An arginine projecting from a helix near the C terminus marked the site on the target, UPF0235 protein H8F25_00490 from Synechococcaceae. The binder was an antibody Fv, numbered sequentially along each chain. All structures and binding effects described here were computed, not measured.

Target: MTGHRHRSPSRHNATAAEHQEEGAKALAVWIQPRASRDAVVGEREGMVAIRLQAPPVDGAANAALLRFLARRLGCPTTAVQLLRGERSRCKWVAVEGVPAAELKRRLLALGDT

Starting design: VH: QVQLLESGAELARPGASVKLSCKASGYNFKYYTMQWVRQRPGQGLEWIGAIWPSIGSPRYSQKFKGKATLTADTSSSTASMQLSSLASEDSAVYYCARFTNYRLYWGQGTSVTVSS VL: DIQMTQSPSSLSASLGGKVTITCKANQDIDGDLAWYQHKPGKGPRLLIYYASTRASGISSRFSGSGSGRDYSFSISNLEPEDAATYYCLQLYSYPLTFGGGTKLEIK

Backbone model:
Amino acid sequence: MTGHRHRSPSRHNATAAEHQEEGAKALAVWIQPRASRDAVVGEREGMVAIRLQAPPVDGAANAALLRFLARRLGCPTTAVQLLRGERSRCKWVAVEGVPAAELKRRLLALGDT
Amino acid sequence: QVQLLESGAELARPGASVKLSCKASGYNFKYYTMQWVRQRPGQGLEWIGAIWPSIGSPRYSQKFKGKATLTADTSSSTASMQLSSLASEDSAVYYCARFTNYRLYWGQGTSVTVSS
Amino acid sequence: DIQMTQSPSSLSASLGGKVTITCKANQDIDGDLAWYQHKPGKGPRLLIYYASTRASGISSRFSGSGSGRDYSFSISNLEPEDAATYYCLQLYSYPLTFGGGTKLEIK
Repeated sequence: MTGHRHRSPSRHNATAAEHQEEGAKALAVWIQPRASRDAVVGEREGMVAIRLQAPPVDGAANAALLRFLARRLGCPTTAVQLLRGERSRCKWVAVEGVPAAELKRRLLALGDT
Repeated sequence: QVQLLESGAELARPGASVKLSCKASGYNFKYYTMQWVRQRPGQGLEWIGAIWPSIGSPRYSQKFKGKATLTADTSSSTASMQLSSLASEDSAVYYCARFTNYRLYWGQGTSVTVSS
Repeated sequence: DIQMTQSPSSLSASLGGKVTITCKANQDIDGDLAWYQHKPGKGPRLLIYYASTRASGISSRFSGSGSGRDYSFSISNLEPEDAATYYCLQLYSYPLTFGGGTKLEIK
């Protein structure tokens, strides 16, 4: 059952699966800067919440985020891409060939260990 | 704690195929990429490719496309590499390695000898 | 692809001495570089990662430094068991690439 809102179907749109795959390639993360440690905190409003020691300015926080994620996922830094949110605490990241839902699952399951 | 147990030495004829295995323990196998590397006699180390076990999505060095096929079985925590159409230049020691935290942790290697 | 140029390809040194090996990348790799010791019949042994951090259990005789494109690795107070081939590895981008190796002989 959908939530409290009714949605009209459309016969001309791509399938729900196709839309989900296109929109699901980027994972939304929410950044808490100036933390004592880099860590996955949990989930906040559907996003993965991440604490970073780096200050919240320009490229330093972004570089720290990409390195942290690559470390957790066991891949080279450049395999993790920042797609949107360069100047925002809400950022969208992707790993080529990995669905956003899988990235989310891995980050939340690995925790801060 | 973390262990990578590689399969035993292989002796093969030219044109044959072999499948090397790497059984992982001591960490969550499905969440970290497994890398494969070889060393031919008297040569340096060469990267072959990597696989994401939970997805089964491999990537390959250009040199090894068509030669190597990487797979992973998360139920047994085992990564495998099949080498096809073996030739003498495929004689080497083959390693699996877990990639984490800016470094690789290696298995002991599997020797493959191709002789006519 | 990132190319790693390792120098020298071989060297010979006396017990108690010091050696230095270099790796130069053809682009900035942001310190994502590791150094490995490799002896015949064994898997490579991690010595240094992230350019300068010693792996657990590795003697302070081994050290690494560098940033950007230029990296160095040194062994001081050479011991007989240091005879091996040494490799740098960049872990910044796929494909992962190694230096050509340095064969160290102890006289």

Initially, the heavy chain met that arginine, target R106, and the target loop G74–P76, while the light chain reached target R67, T77 and T78. Each step mutated the template, the best design so far.

## Step 1

Heavy-chain Y31H with light-chain D32H, versus the template, gave a large predicted advantage to the template. Y31 had rested against target R106, A109 and L110, and D32 had paired with target R67 and hydrogen-bonded to T77. The variant could not be placed reliably, and neither mutation could be singled out.

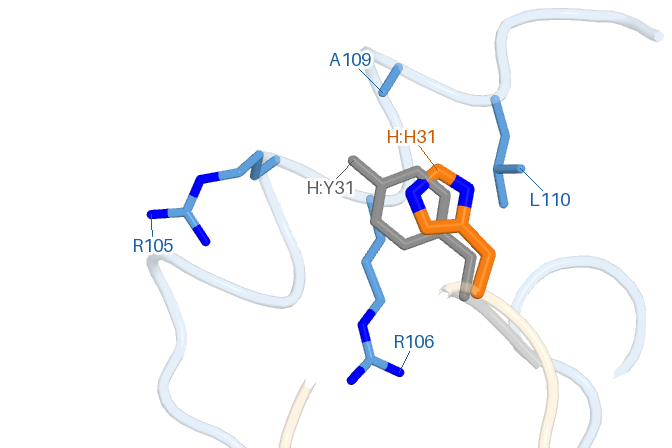
Heavy-chain Y31H, laid onto the earlier pose near target R106, A109 and L110, with the old side chain gray, the new orange and target residues blue. Throughout, dashed lines are the polar contacts of just the one model drawn; only those that persist from model to model count as bonds in the text.

## Step 2

The binder bearing heavy-chain R59I and light-chain Y92F was predicted to stick far worse than the template. R59 had only grazed target E96, while Y92 had lain against target T77 and T78, bonding through its backbone. Phenylalanine could in principle keep those bonds, and no dependable pose emerged to explain the loss.

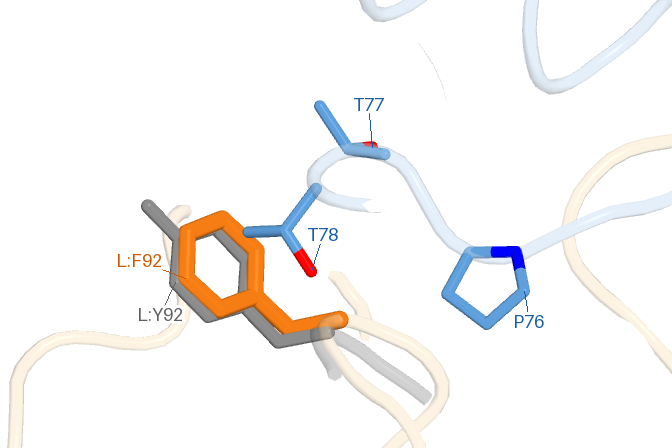
Light-chain Y92F beside target P76, T77 and T78.

## Step 3

Taken on its own, heavy-chain F99S appeared to disfavor modelled binding strongly. The ring had covered target G74, C75 and P76, and the variant found no settled position. Serine was perhaps too short to engage this loop.

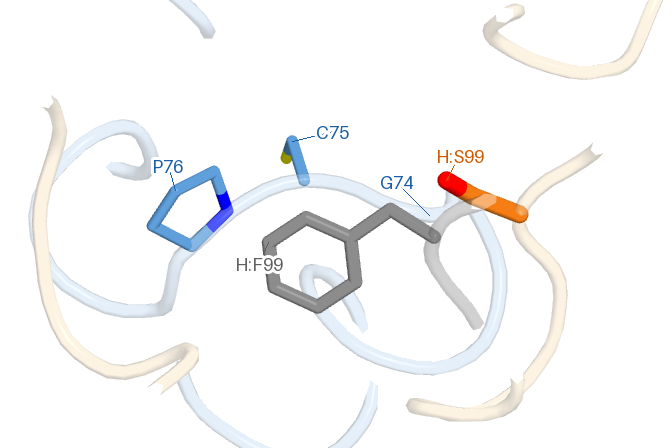
Heavy-chain F99S with target G74, C75 and P76.

## Step 4

Light-chain S93K with Y94G left the predicted advantage with the template. The hydrogen bond from S93 to target T78 and the contact of Y94 with target P76 disappeared. The binder shifted, and both new residues merely brushed target T78.

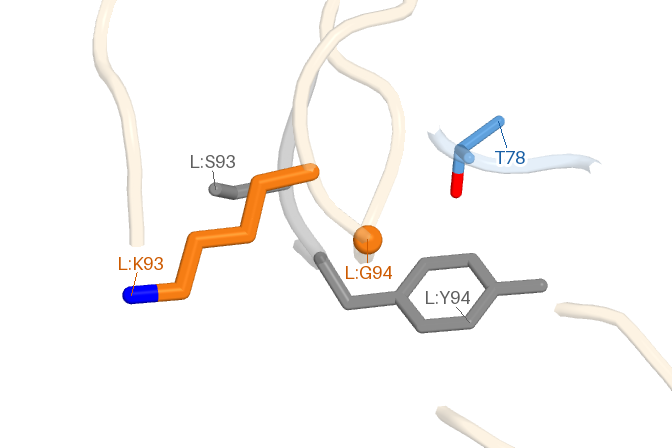
Light-chain Y94G and S93K near target T78, with the old binder laid onto the new pose.

## Step 5

With heavy-chain K30R and light-chain Y92M, the binder was expected to stick about as well as the template, which was retained. M92 preserved the backbone bonds to target T77 and T78, suggesting that they needed no aromatic ring. R30 approached the like charge of target R105, while heavy-chain Y102 gained hydrogen bonds to target R67 and R71.

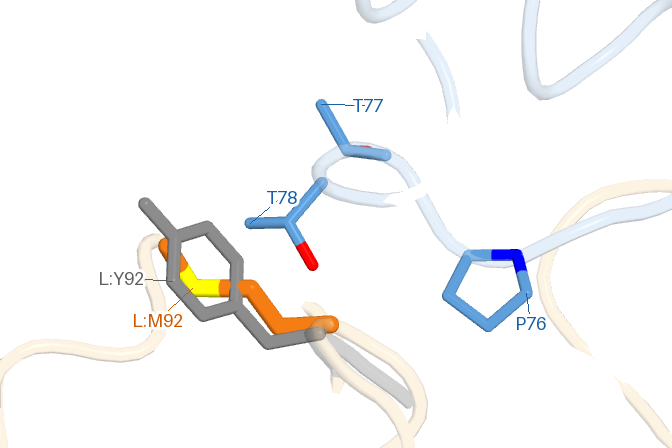
Light-chain Y92M beside target P76, T77 and T78.

## Step 6

By itself, heavy-chain N101S appeared neutral for predicted binding and was not kept. Serine still touched target R71 but lost the hydrogen bond, which therefore seemed dispensable.

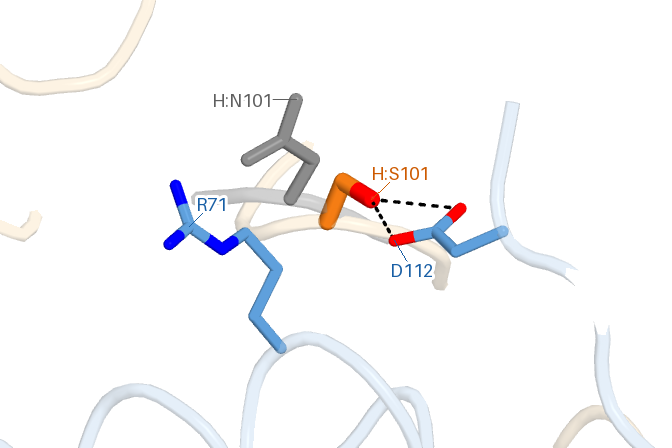
Heavy-chain N101S with target R71 and D112.

## Step 7

Light-chain Y94A versus the template gave the computed advantage to the template. Contact with target P76 was lost and the pose changed, as in step 4. Aromatic rings stack well on proline, so this tyrosine probably helped orient the binder.

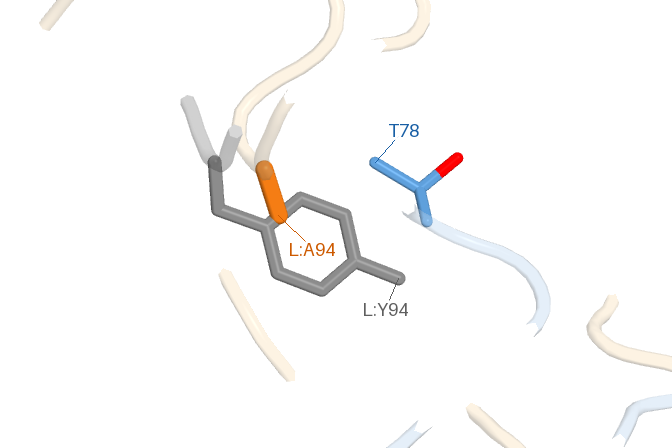
Light-chain Y94A near target T78, with the old binder laid onto the new pose.

## Step 8

The binder carrying light-chain D32Q and Y92H was predicted to hold about as well as the template and was set aside. Q32 kept the hydrogen bond to target T77 but lost the salt bridge to target R67, which also parted from light-chain Y50. H92, like methionine, maintained the backbone bonds.

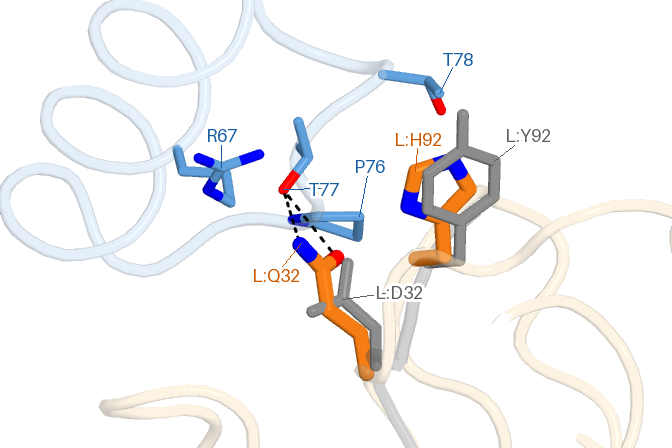
Light-chain Y92H and D32Q with target R67, T77 and T78.

## Step 9

Taken together, light-chain D32Y and S93H appeared to disfavor computed binding. The original small polar residues had bonded to target R67, T77 and T78. Bulkier rings may have fitted poorly there, but the pose was too uncertain to tell.

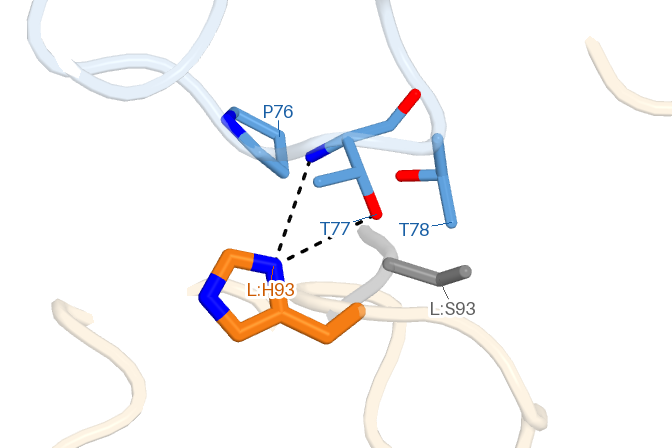
Light-chain S93H beside target P76, T77 and T78.

## Step 10

Heavy-chain Y31D with Y102H gave the predicted advantage to the variant, which became the template. D31 traded aromatic packing for a salt bridge to target R105 and a bond from its backbone to target R106. H102 only skimmed target R67 and R71, where tyrosine had packed, and light-chain D32 lost its salt bridge. The new polar contacts plausibly outweighed these losses, although neither mutation was tested alone.

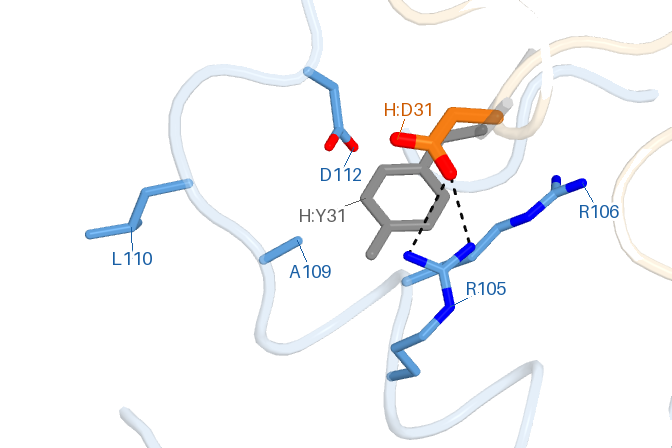
Heavy-chain Y31D with target R105, R106, A109 and L110.

## Step 11

The binder bearing heavy-chain R98N and light-chain Y50L stuck about as well as the template in the model, and neither mutation was kept. Neither R98 nor N98 held a lasting contact, while L50 settled against target R71. Gains elsewhere, including heavy-chain Y32 against target L110, may have balanced losses such as heavy-chain F99 against target P76.

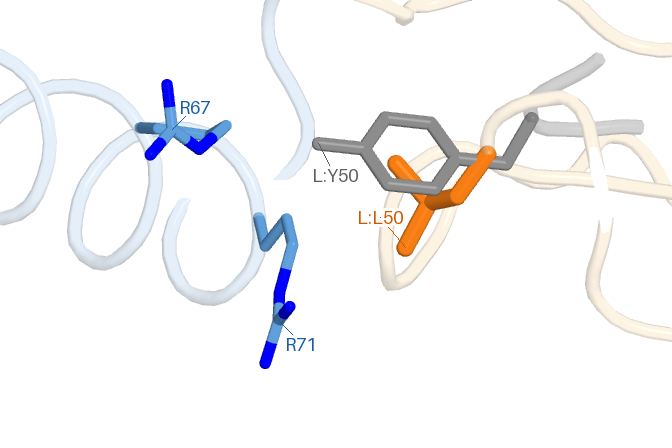
Light-chain Y50L near target R67 and R71.

## Step 12

On its own, heavy-chain P53T appeared to favor predicted binding and was carried forward. Proline had made no stable contact, and threonine scarcely reached target R106. However, new hydrogen bonds joined the heavy-chain K30 backbone to target R105 and heavy-chain W52 to target E102. Replacing the rigid proline may have let its neighbors seat better.

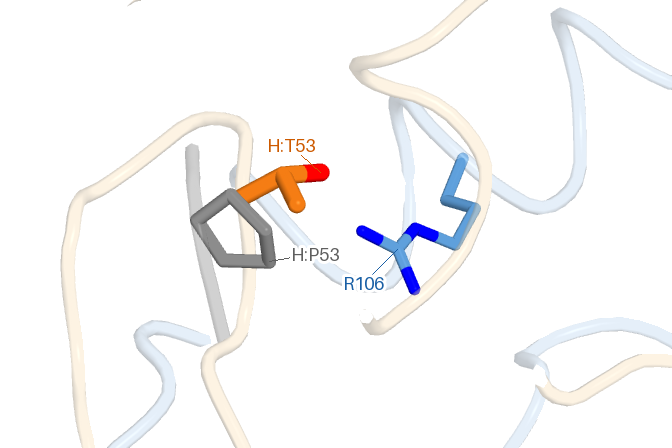
Heavy-chain P53T beside target R106.

## Step 13

Heavy-chain S54R with N101F, set against the template, left the template ahead in predicted binding. R54 turned a hydrogen bond with target E102 into a salt bridge but neared the positive target R105, which lost its bonds to heavy-chain K30 and D31. F101 still lay against target R71. Charge repulsion was a plausible cause, though not an isolated one.

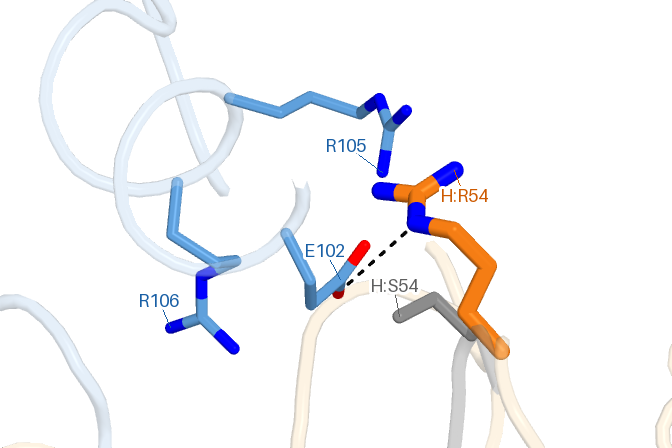
Heavy-chain S54R with target E102, R105 and R106.

## Step 14

With heavy-chain W52Q and light-chain Y92T, the binder was expected to stick far worse than the template. W52 had covered target L73, V98, E102, L103 and R106, and Y92 had bonded to target T77 and T78. No credible pose remained. Glutamine probably suited the largely hydrophobic patch poorly, but T92 may also have contributed.

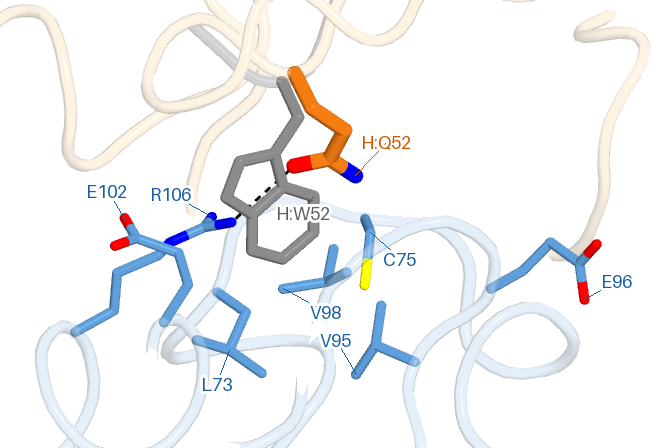
Heavy-chain W52Q among target L73, V98, E102 and R106.

## Step 15

As a pair, heavy-chain D31Q and F99N appeared to favor modelled binding, and both entered the template. Q31 gave up the salt bridge to target R105 but lay along target R106 and bonded to its backbone. N99 exchanged broad loop packing for a hydrogen bond to the target G74 backbone, perhaps reaching where serine could not. Heavy-chain Y32 and R59 also gained bonds to the backbone of target D112 and E96, respectively. Credit could not be divided between the mutations.

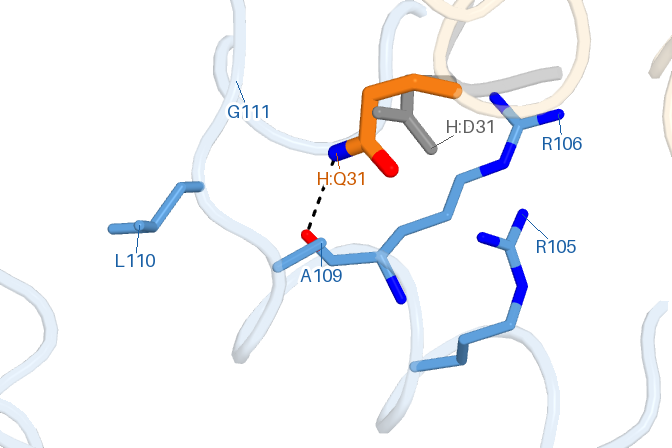
Heavy-chain D31Q with target R105, R106, A109 and L110.

## Step 16

Heavy-chain R103K with light-chain G31D, versus the template, gave a predicted tie, and the template stood. The old residues had only brushed target T113 and R71, respectively, and neither replacement made a persistent contact.

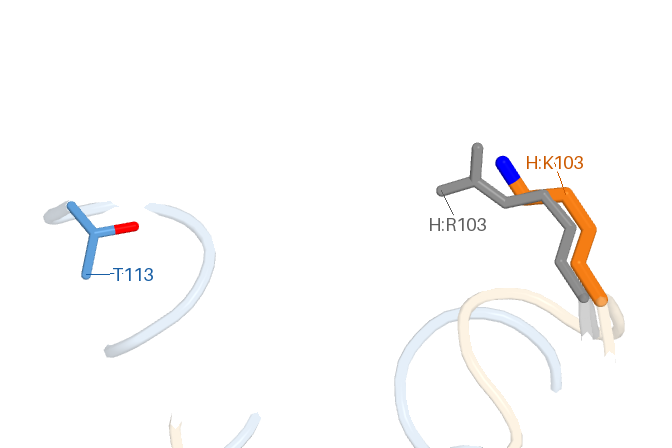
Heavy-chain R103K near target T113.

## Final design and target preferences

The best design came from step 15. It carried heavy-chain Y31Q, P53T, F99N and Y102H and was predicted to bind far better than the start.

Final design: VH: QVQLLESGAELARPGASVKLSCKASGYNFKQYTMQWVRQRPGQGLEWIGAIWTSIGSPRYSQKFKGKATLTADTSSSTASMQLSSLASEDSAVYYCARNTNHRLYWGQGTSVTVSS VL: DIQMTQSPSSLSASLGGKVTITCKANQDIDGDLAWYQHKPGKGPRLLIYYASTRASGISSRFSGSGSGRDYSFSISNLEPEDAATYYCLQLYSYPLTFGGGTKLEIK

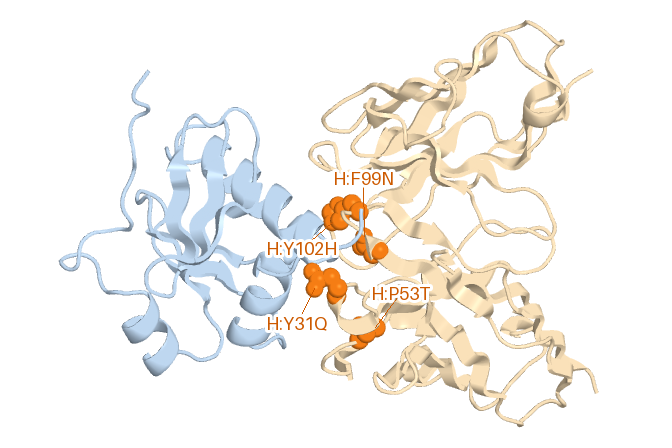
The final complex, with the target pale blue, the binder pale orange and side chains differing from the start as orange spheres.

In the heavy chain, the predictions favored a large aromatic residue, W52, on the hydrophobic patch around target L73 and V98, supported by polar groups bonding to exposed backbone. These included Q31 at target R106, T33 and N99 at target G74, and H102 at target C75. Threonine was preferred over proline at position 53, beside a small hydrogen-bonding S54 facing target E102.

In the light chain, they favored the ring of Y94 on target P76 and modest polar residues at 32 and 93, facing target T77 and T78. Position 92 bonded through its backbone and tolerated methionine or histidine, although paired variants with phenylalanine or threonine fared far worse.

The predictions argued most directly against serine at heavy-chain 99 and truncation of light-chain Y94. From paired mutations only, they also discouraged replacing heavy-chain W52, placing arginine at heavy-chain 54, or putting rings at light-chain 32.